Client: The target is a DUF393 domain-containing protein: MITVVPPEGLLLFDSDCGFCTACARWLSRRGARVVTRPLIAADTRALGVDAERALREIPLVGADGVVWGAEAIAGALISCPPPWRWAGRVIASAPVRPLAGRIYAWVARNRHRFPGGSEACRL

The starting minibinder is: PDHEIKEIERIVKKVEADPKFSPSAKDKLFLLYLKARRASERGNSEAFILRHISEFRNFLAEAEAEAN

Predicted structure:
Amino acid sequence: MITVVPPEGLLLFDSDCGFCTACARWLSRRGARVVTRPLIAADTRALGVDAERALREIPLVGADGVVWGAEAIAGALISCPPPWRWAGRVIASAPVRPLAGRIYAWVARNRHRFPGGSEACRL
Amino acid sequence: PDHEIKEIERIVKKVEADPKFSPSAKDKLFLLYLKARRASERGNSEAFILRHISEFRNFLAEAEAEAN
Repeated sequence: MITVVPPEGLLLFDSDCGFCTACARWLSRRGARVVTRPLIAADTRALGVDAERALREIPLVGADGVVWGAEAIAGALISCPPPWRWAGRVIASAPVRPLAGRIYAWVARNRHRFPGGSEACRL
Repeated sequence: PDHEIKEIERIVKKVEADPKFSPSAKDKLFLLYLKARRASERGNSEAFILRHISEFRNFLAEAEAEAN
């Protein structure tokens, strides 16, 4: 049970969702330095993570707090080597961030339609 | 499954108030309850909902054994 934030950051994914698991594995294969773990393996209260929100929207836990959704994905990408680091920085940029947030919300609503989708991915 | 969801909700409330359970055990039981509730609210299959309820009950048994 993880109770302490790793210095690299902690990305918590819903292991009951095949799409979410596949995305987490993809990020790891791209060289993301953030620690990637299933949500069930973490003590969400000790980490300051809202468990109910974490089941709707992926959290990235860092030393300075928790970021969610598109910002969490951007943070994970920033921890990758180029070219994915640059993609992450673009997504986190002020002009792109609102659009990335809307894209993330649409993807989150339609997770069950993507490869690896499952009943757990339904919203 | 609605009856079982309400029952595990009641169990979570009792566990929250019971100092025998560790903070980590309380957090995980709450998360397992939330997963079962989410499955029910989304209209997932009965088998999928019951699988989540079983995960809750299995961990509850482990946590109760540790509390003793």

Consultant: Every structure and outcome here is a computer prediction, not a laboratory measurement.

Client: The first trial makes the binder mutations N44E and H52Y. Loop residue Asn44 hydrogen-bonds to the backbone of target Glu119, and His52, in helix 3, rests against target Asp16. How does binding compare with the start, our baseline?

Consultant: It is predicted to be worse. Tyr52 hydrogen-bonds to target Asp16, but Glu44 finds no steady partner. An acid may be unwelcome beside target Glu119, though either mutation could be responsible.

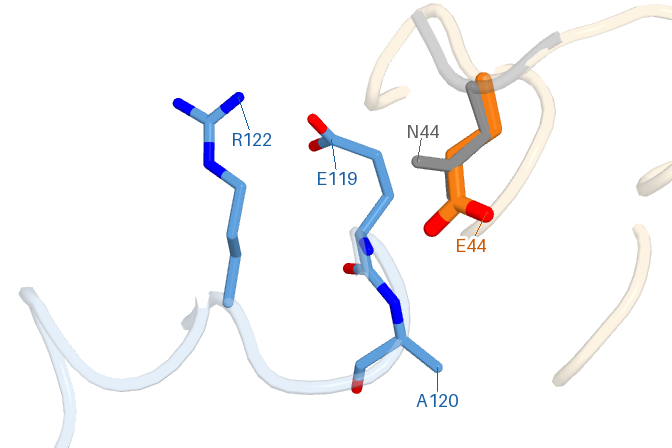
N44E near target Glu119, Ala120 and Arg122, with the old side chain gray, the new one orange and target residues blue. Here and below, any dashes link polar atoms that lie close in one sampled model; some don't hold up in repeat predictions, and the text doesn't count them.

Client: Next come R38Q and F48Y. In helix 2, Arg38 forms a salt bridge with target Asp14 and contacts Leu55; in helix 3, Phe48 lies against target Glu119 and Ala120. Does binding survive intact?

Consultant: Yes, it is modelled as about the same, and the baseline stays. Gln38 keeps only a hydrogen bond to the backbone of target Leu55, while Tyr48 preserves the ring's contacts. That salt bridge seems dispensable.

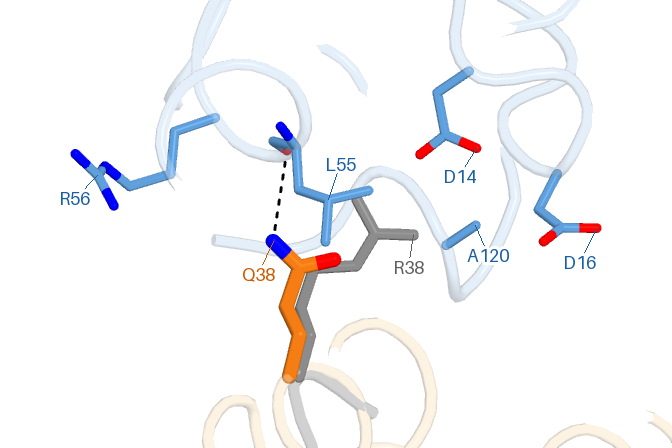
R38Q with target Asp14, Leu55 and Arg56.

Client: Glu16, in the binder's first helix, forms a salt bridge with target Arg45. Does E16H help, hurt or do neither?

Consultant: It hurts predicted binding badly. The binder can no longer be placed reliably, plausibly because histidine lacks the negative charge that complements the arginine.

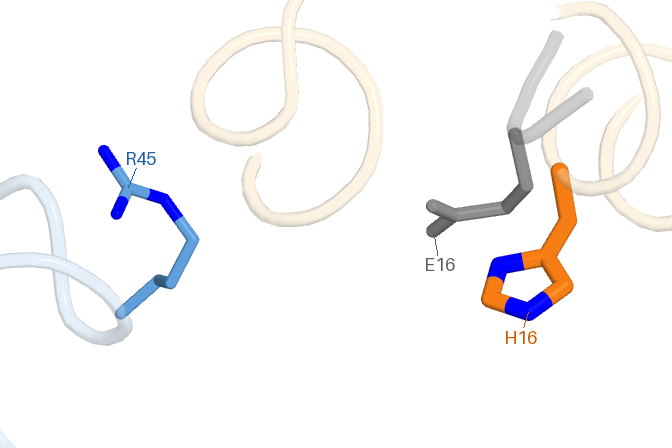
E16H beside target Arg45.

Client: Binder Arg42, in helix 2, hydrogen-bonds to the target backbone at Ala120 and Arg122 and leans on Arg122 and Leu123. Binder His52 touches target Asp16. Do R42Q and H52S weaken binding?

Consultant: No, computed binding is essentially unchanged, and neither is kept. Gln42 touches only target Leu123, and Ser52 has no lasting contact. Removing a positive charge near target Arg111 may offset the losses.

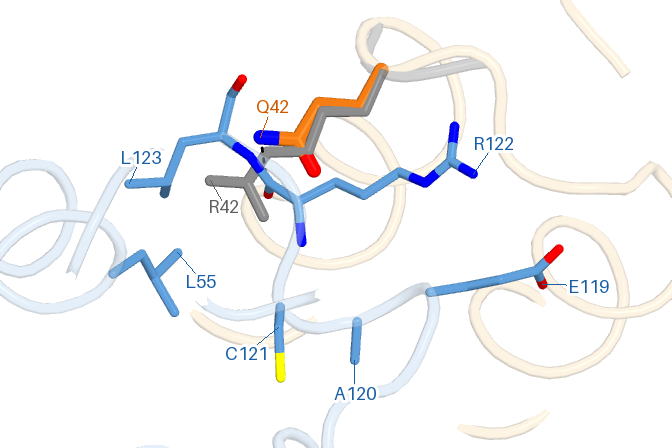
R42Q with target Ala120, Arg122 and Leu123.

Client: Binder Asp27, in helix 2, sits against target Asp43, hydrogen-bonds to Thr44 and the backbone of Thr44 and Arg45, and pairs with Arg45's charge. Does D27K make a better binder?

Consultant: No, a far worse one in the prediction, with no dependable binding arrangement. Lysine's side chain cannot accept those hydrogen bonds and probably repels target Arg45.

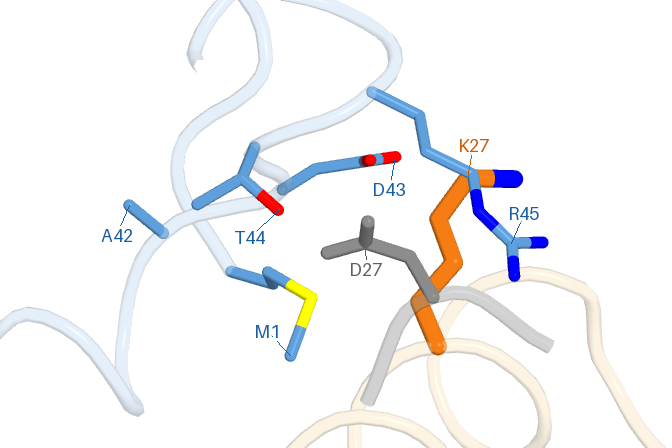
D27K with target Asp43, Thr44 and Arg45.

Client: E16R replaces the binder's helix 1 glutamate, which pairs with target Arg45. Will the target be bound less tightly?

Consultant: Yes, much less tightly, by prediction, and the binder's position becomes uncertain. Two arginines may repel, but histidine also fares badly here, so losing the acid is the simpler explanation.

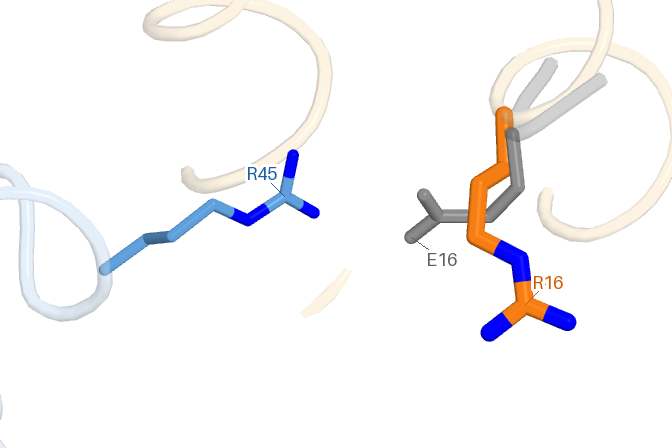
E16R beside target Arg45.

Client: Now K35N and S45N. Lys35, in helix 2, bridges to target Asp14 and Asp16 and touches Leu55, while Ser45, in the binder's loop, hydrogen-bonds to target Glu119. How does this compare with the baseline?

Consultant: It is expected to bind far worse, and no trustworthy complex emerges. A short, neutral asparagine at 35 would forfeit both salt bridges, although S45N may contribute too.

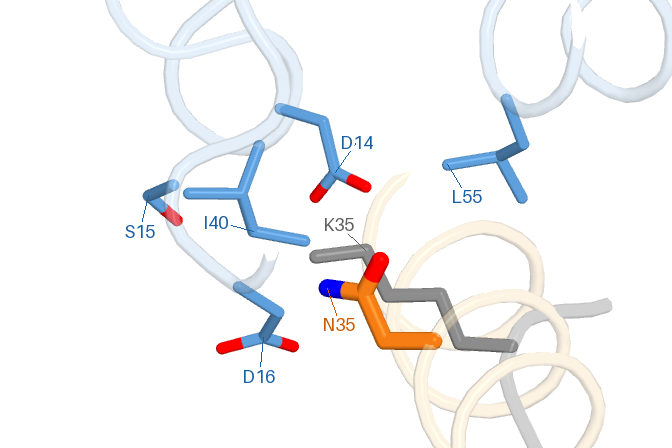
K35N with target Asp14, Asp16 and Leu55.

Client: Binder Lys28, in helix 2, lies against target Met1 and Ile40. Does binding survive K28E intact?

Consultant: No, predicted binding weakens sharply, leaving no clear placement. No salt bridge is lost, so the contacts don't readily explain this. Glutamate may cover those nonpolar residues less well than lysine's longer hydrocarbon stem.

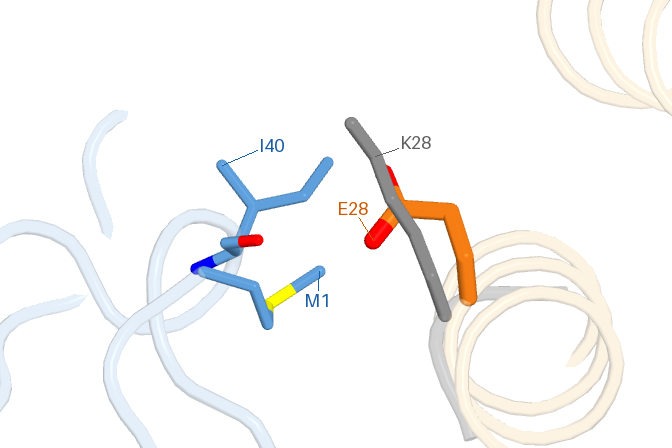
K28E with target Met1 and Ile40.

Client: Binder Glu16 pairs with target Arg45, and binder Leu31, in helix 2, nestles among target Leu39, Ile40 and Leu55. How do you rate E16Q with L31N?

Consultant: The pair hurts modelled binding greatly, and the geometry is unresolved. One mutation removes a charge and the other puts a polar amide in a hydrophobic patch; either might suffice.

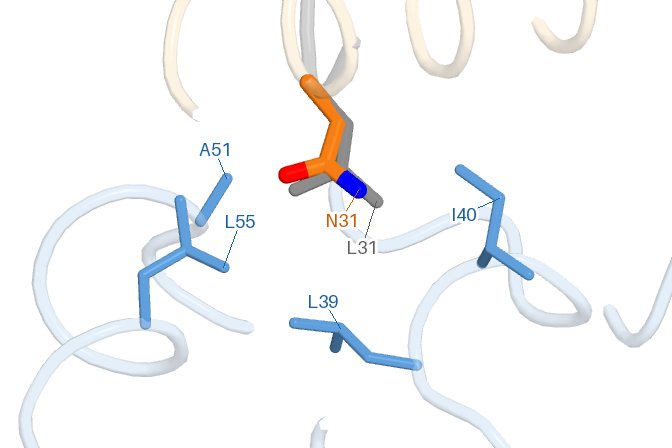
L31N, laid onto the earlier design's pose, with target Leu39, Ile40 and Leu55.

Client: Next are R42L and F48M. Arg42 contacts target Ala120, Arg122 and Leu123, close to Arg111; binder Phe48 meets target Glu119 and Ala120. Do these make a better binder?

Consultant: Yes, they are predicted to, and this becomes the baseline. Leu42 rests on target Arg122 and Leu123, and Met48 keeps the phenylalanine's partners. Packing without charge repulsion may help at 42, as may flexibility at 48, but this trial cannot separate them.

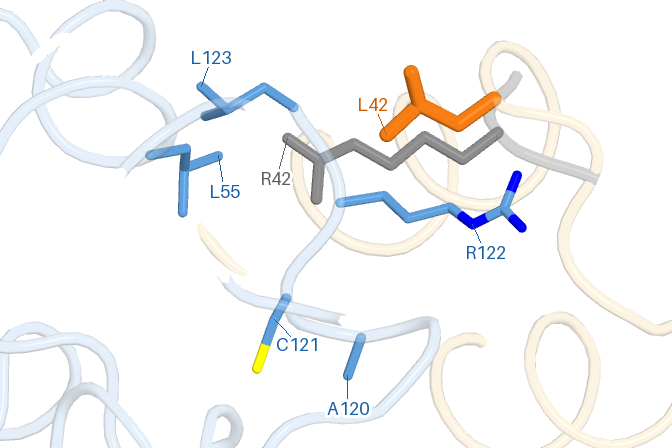
R42L with target Ala120, Arg122 and Leu123.

Client: Binder Leu34, midway along helix 2, touches target Ala51, Glu52 and Leu55. Will the target be held less tightly after L34P?

Consultant: Yes, the expected hold is far looser, with no convincing fit. Proline lacks the backbone hydrogen a helix needs, so it probably distorts the main binding helix as well as removing leucine's packing.

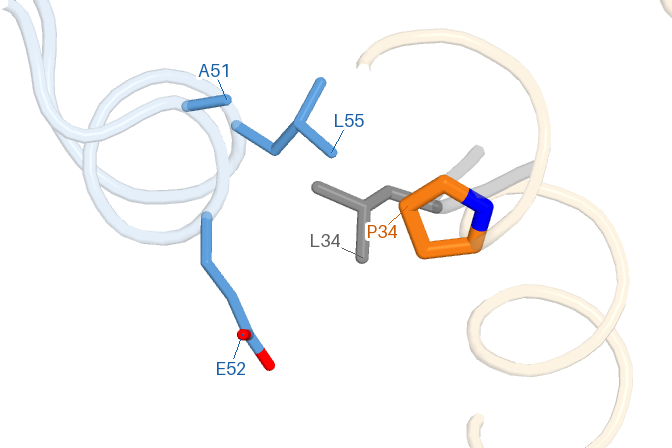
L34P, laid onto the earlier design's pose, with target Ala51, Glu52 and Leu55.

Client: D27N and F30D both alter helix 2, where Asp27 grips target Asp43 through Arg45 and Phe30 leans on target Arg45. How does binding compare with the baseline?

Consultant: It is computed to be worse. Asn27 keeps the hydrogen bonds to target Thr44 but loses the salt bridge and backbone bond to Arg45. Binder Asp30 forms its own bridge to that arginine, which apparently cannot make up for the lost bonds or ring.

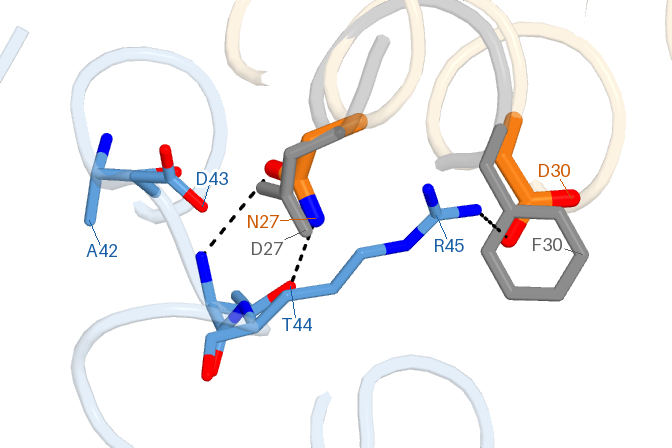
D27N and F30D with target Asp43, Thr44 and Arg45.

Client: Binder Leu42 rests on target Arg122 and Leu123. Does binding survive L42V intact?

Consultant: Yes, and it improves in the prediction, so Val42 joins the baseline. Valine touches the same residues, leaving the gain unexplained by contacts; perhaps its compact shape fits better.

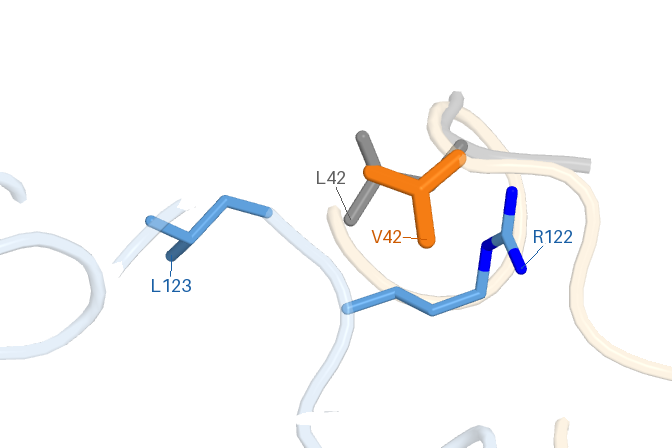
L42V with target Arg122 and Leu123.

Client: Binder Arg37, in helix 2, forms a salt bridge with target Glu52. Is R37F helpful, harmful or neutral?

Consultant: Harmful to predicted binding. Phe37 makes no steady contact with the target, and new interactions elsewhere seem not to repay the lost charge pair.

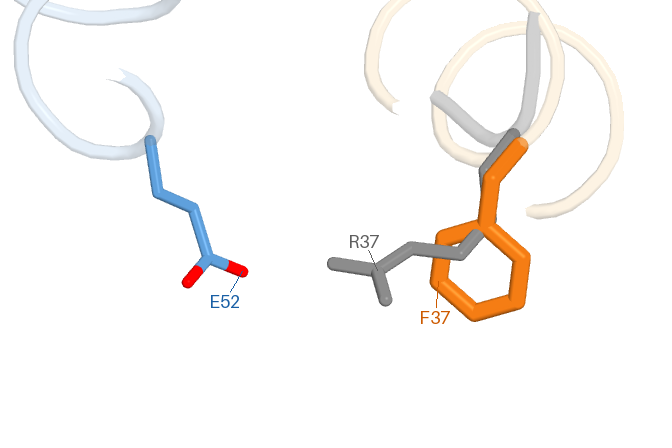
R37F beside target Glu52.

Client: In the binder's helix 3, Met48 now touches target Glu119, while Ala63 has no regular target contact. Do M48F and A63V make a weaker binder?

Consultant: Yes, weaker as modelled. Phe48 reaches target Glu119 and Ala120, and Val63 still has no partner, so the contacts offer no clear reason. Methionine may fit better, or valine may unsettle the helix.

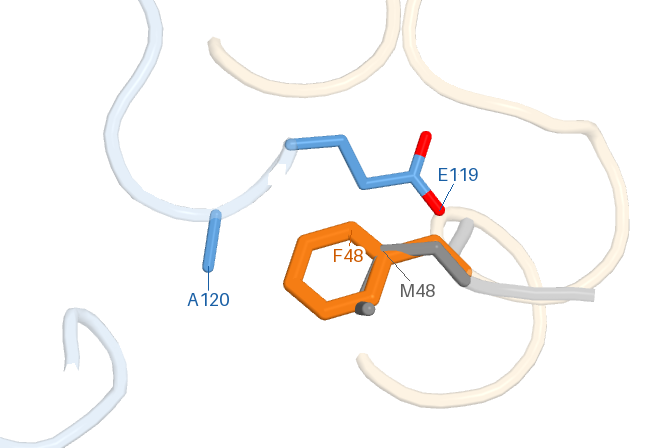
M48F with target Glu119 and Ala120.

Client: Binder Lys35 bridges to target Asp14 and Asp16, and binder Asn44 bonds to the backbone of target Glu119. Do K35H and N44R make a better binder?

Consultant: No, it is predicted to be far worse. His35 hydrogen-bonds to target Asp14 but makes neither salt bridge. Arg44 pairs with target Asp16, and the binder's loop loses its hydrogen bonds to target Glu119. Both losses probably matter.

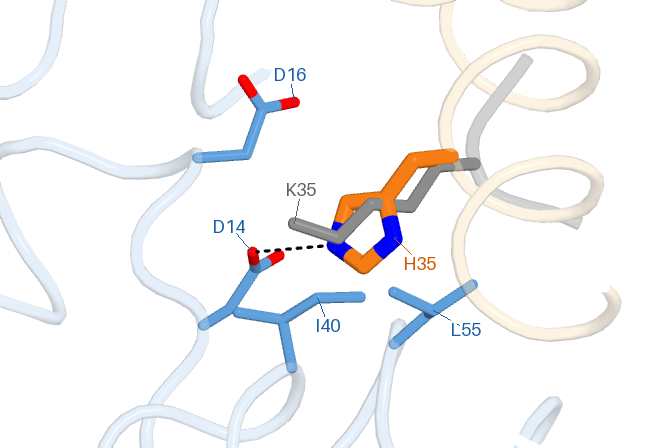
K35H with target Asp14, Asp16 and Leu55.

Client: Which design is best overall?

Consultant: The one carrying R42V and F48M, predicted to bind far better than the start, with a confidently modelled interface: PDHEIKEIERIVKKVEADPKFSPSAKDKLFLLYLKARRASEVGNSEAMILRHISEFRNFLAEAEAEAN

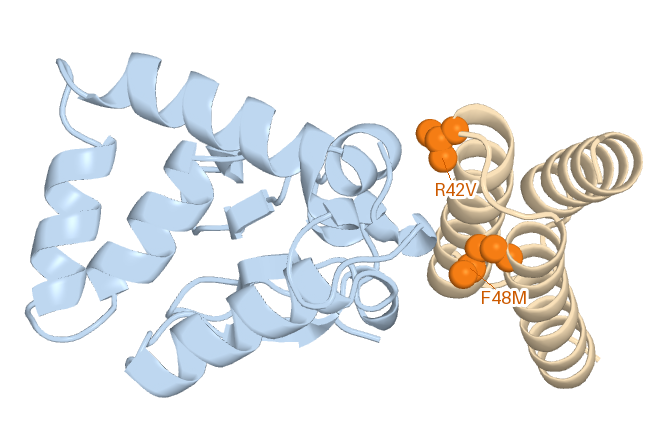
The whole final complex, target pale blue and binder pale orange, with side chains that differ from the start as orange spheres.

Client: So what does this target want from a binder?

Consultant: The predictions favor an unbroken helix 2 with a nonpolar center: binder Leu31, Leu32 and Leu34 against target Leu39, Ile40, Ala51 and Leu55, and binder Lys28 across target Met1 and Ile40. Around it they favor matched charges, with acids at binder 16 and 27 for target Arg45, lysine at 35 for target Asp14 and Asp16, and arginine at 37 for target Glu52.

Near the target's C-terminus, they favor compact, nonpolar valine at binder 42 and, less certainly, methionine at 48 and small hydrogen-bonding residues at 44 and 45. Binder positions 38 and 52 appear more tolerant, though only paired mutations support that. The changes to avoid, on these predictions, are removing or reversing the matched charges, an acid at 28, proline within helix 2 and, probably, polar side chains in the nonpolar center.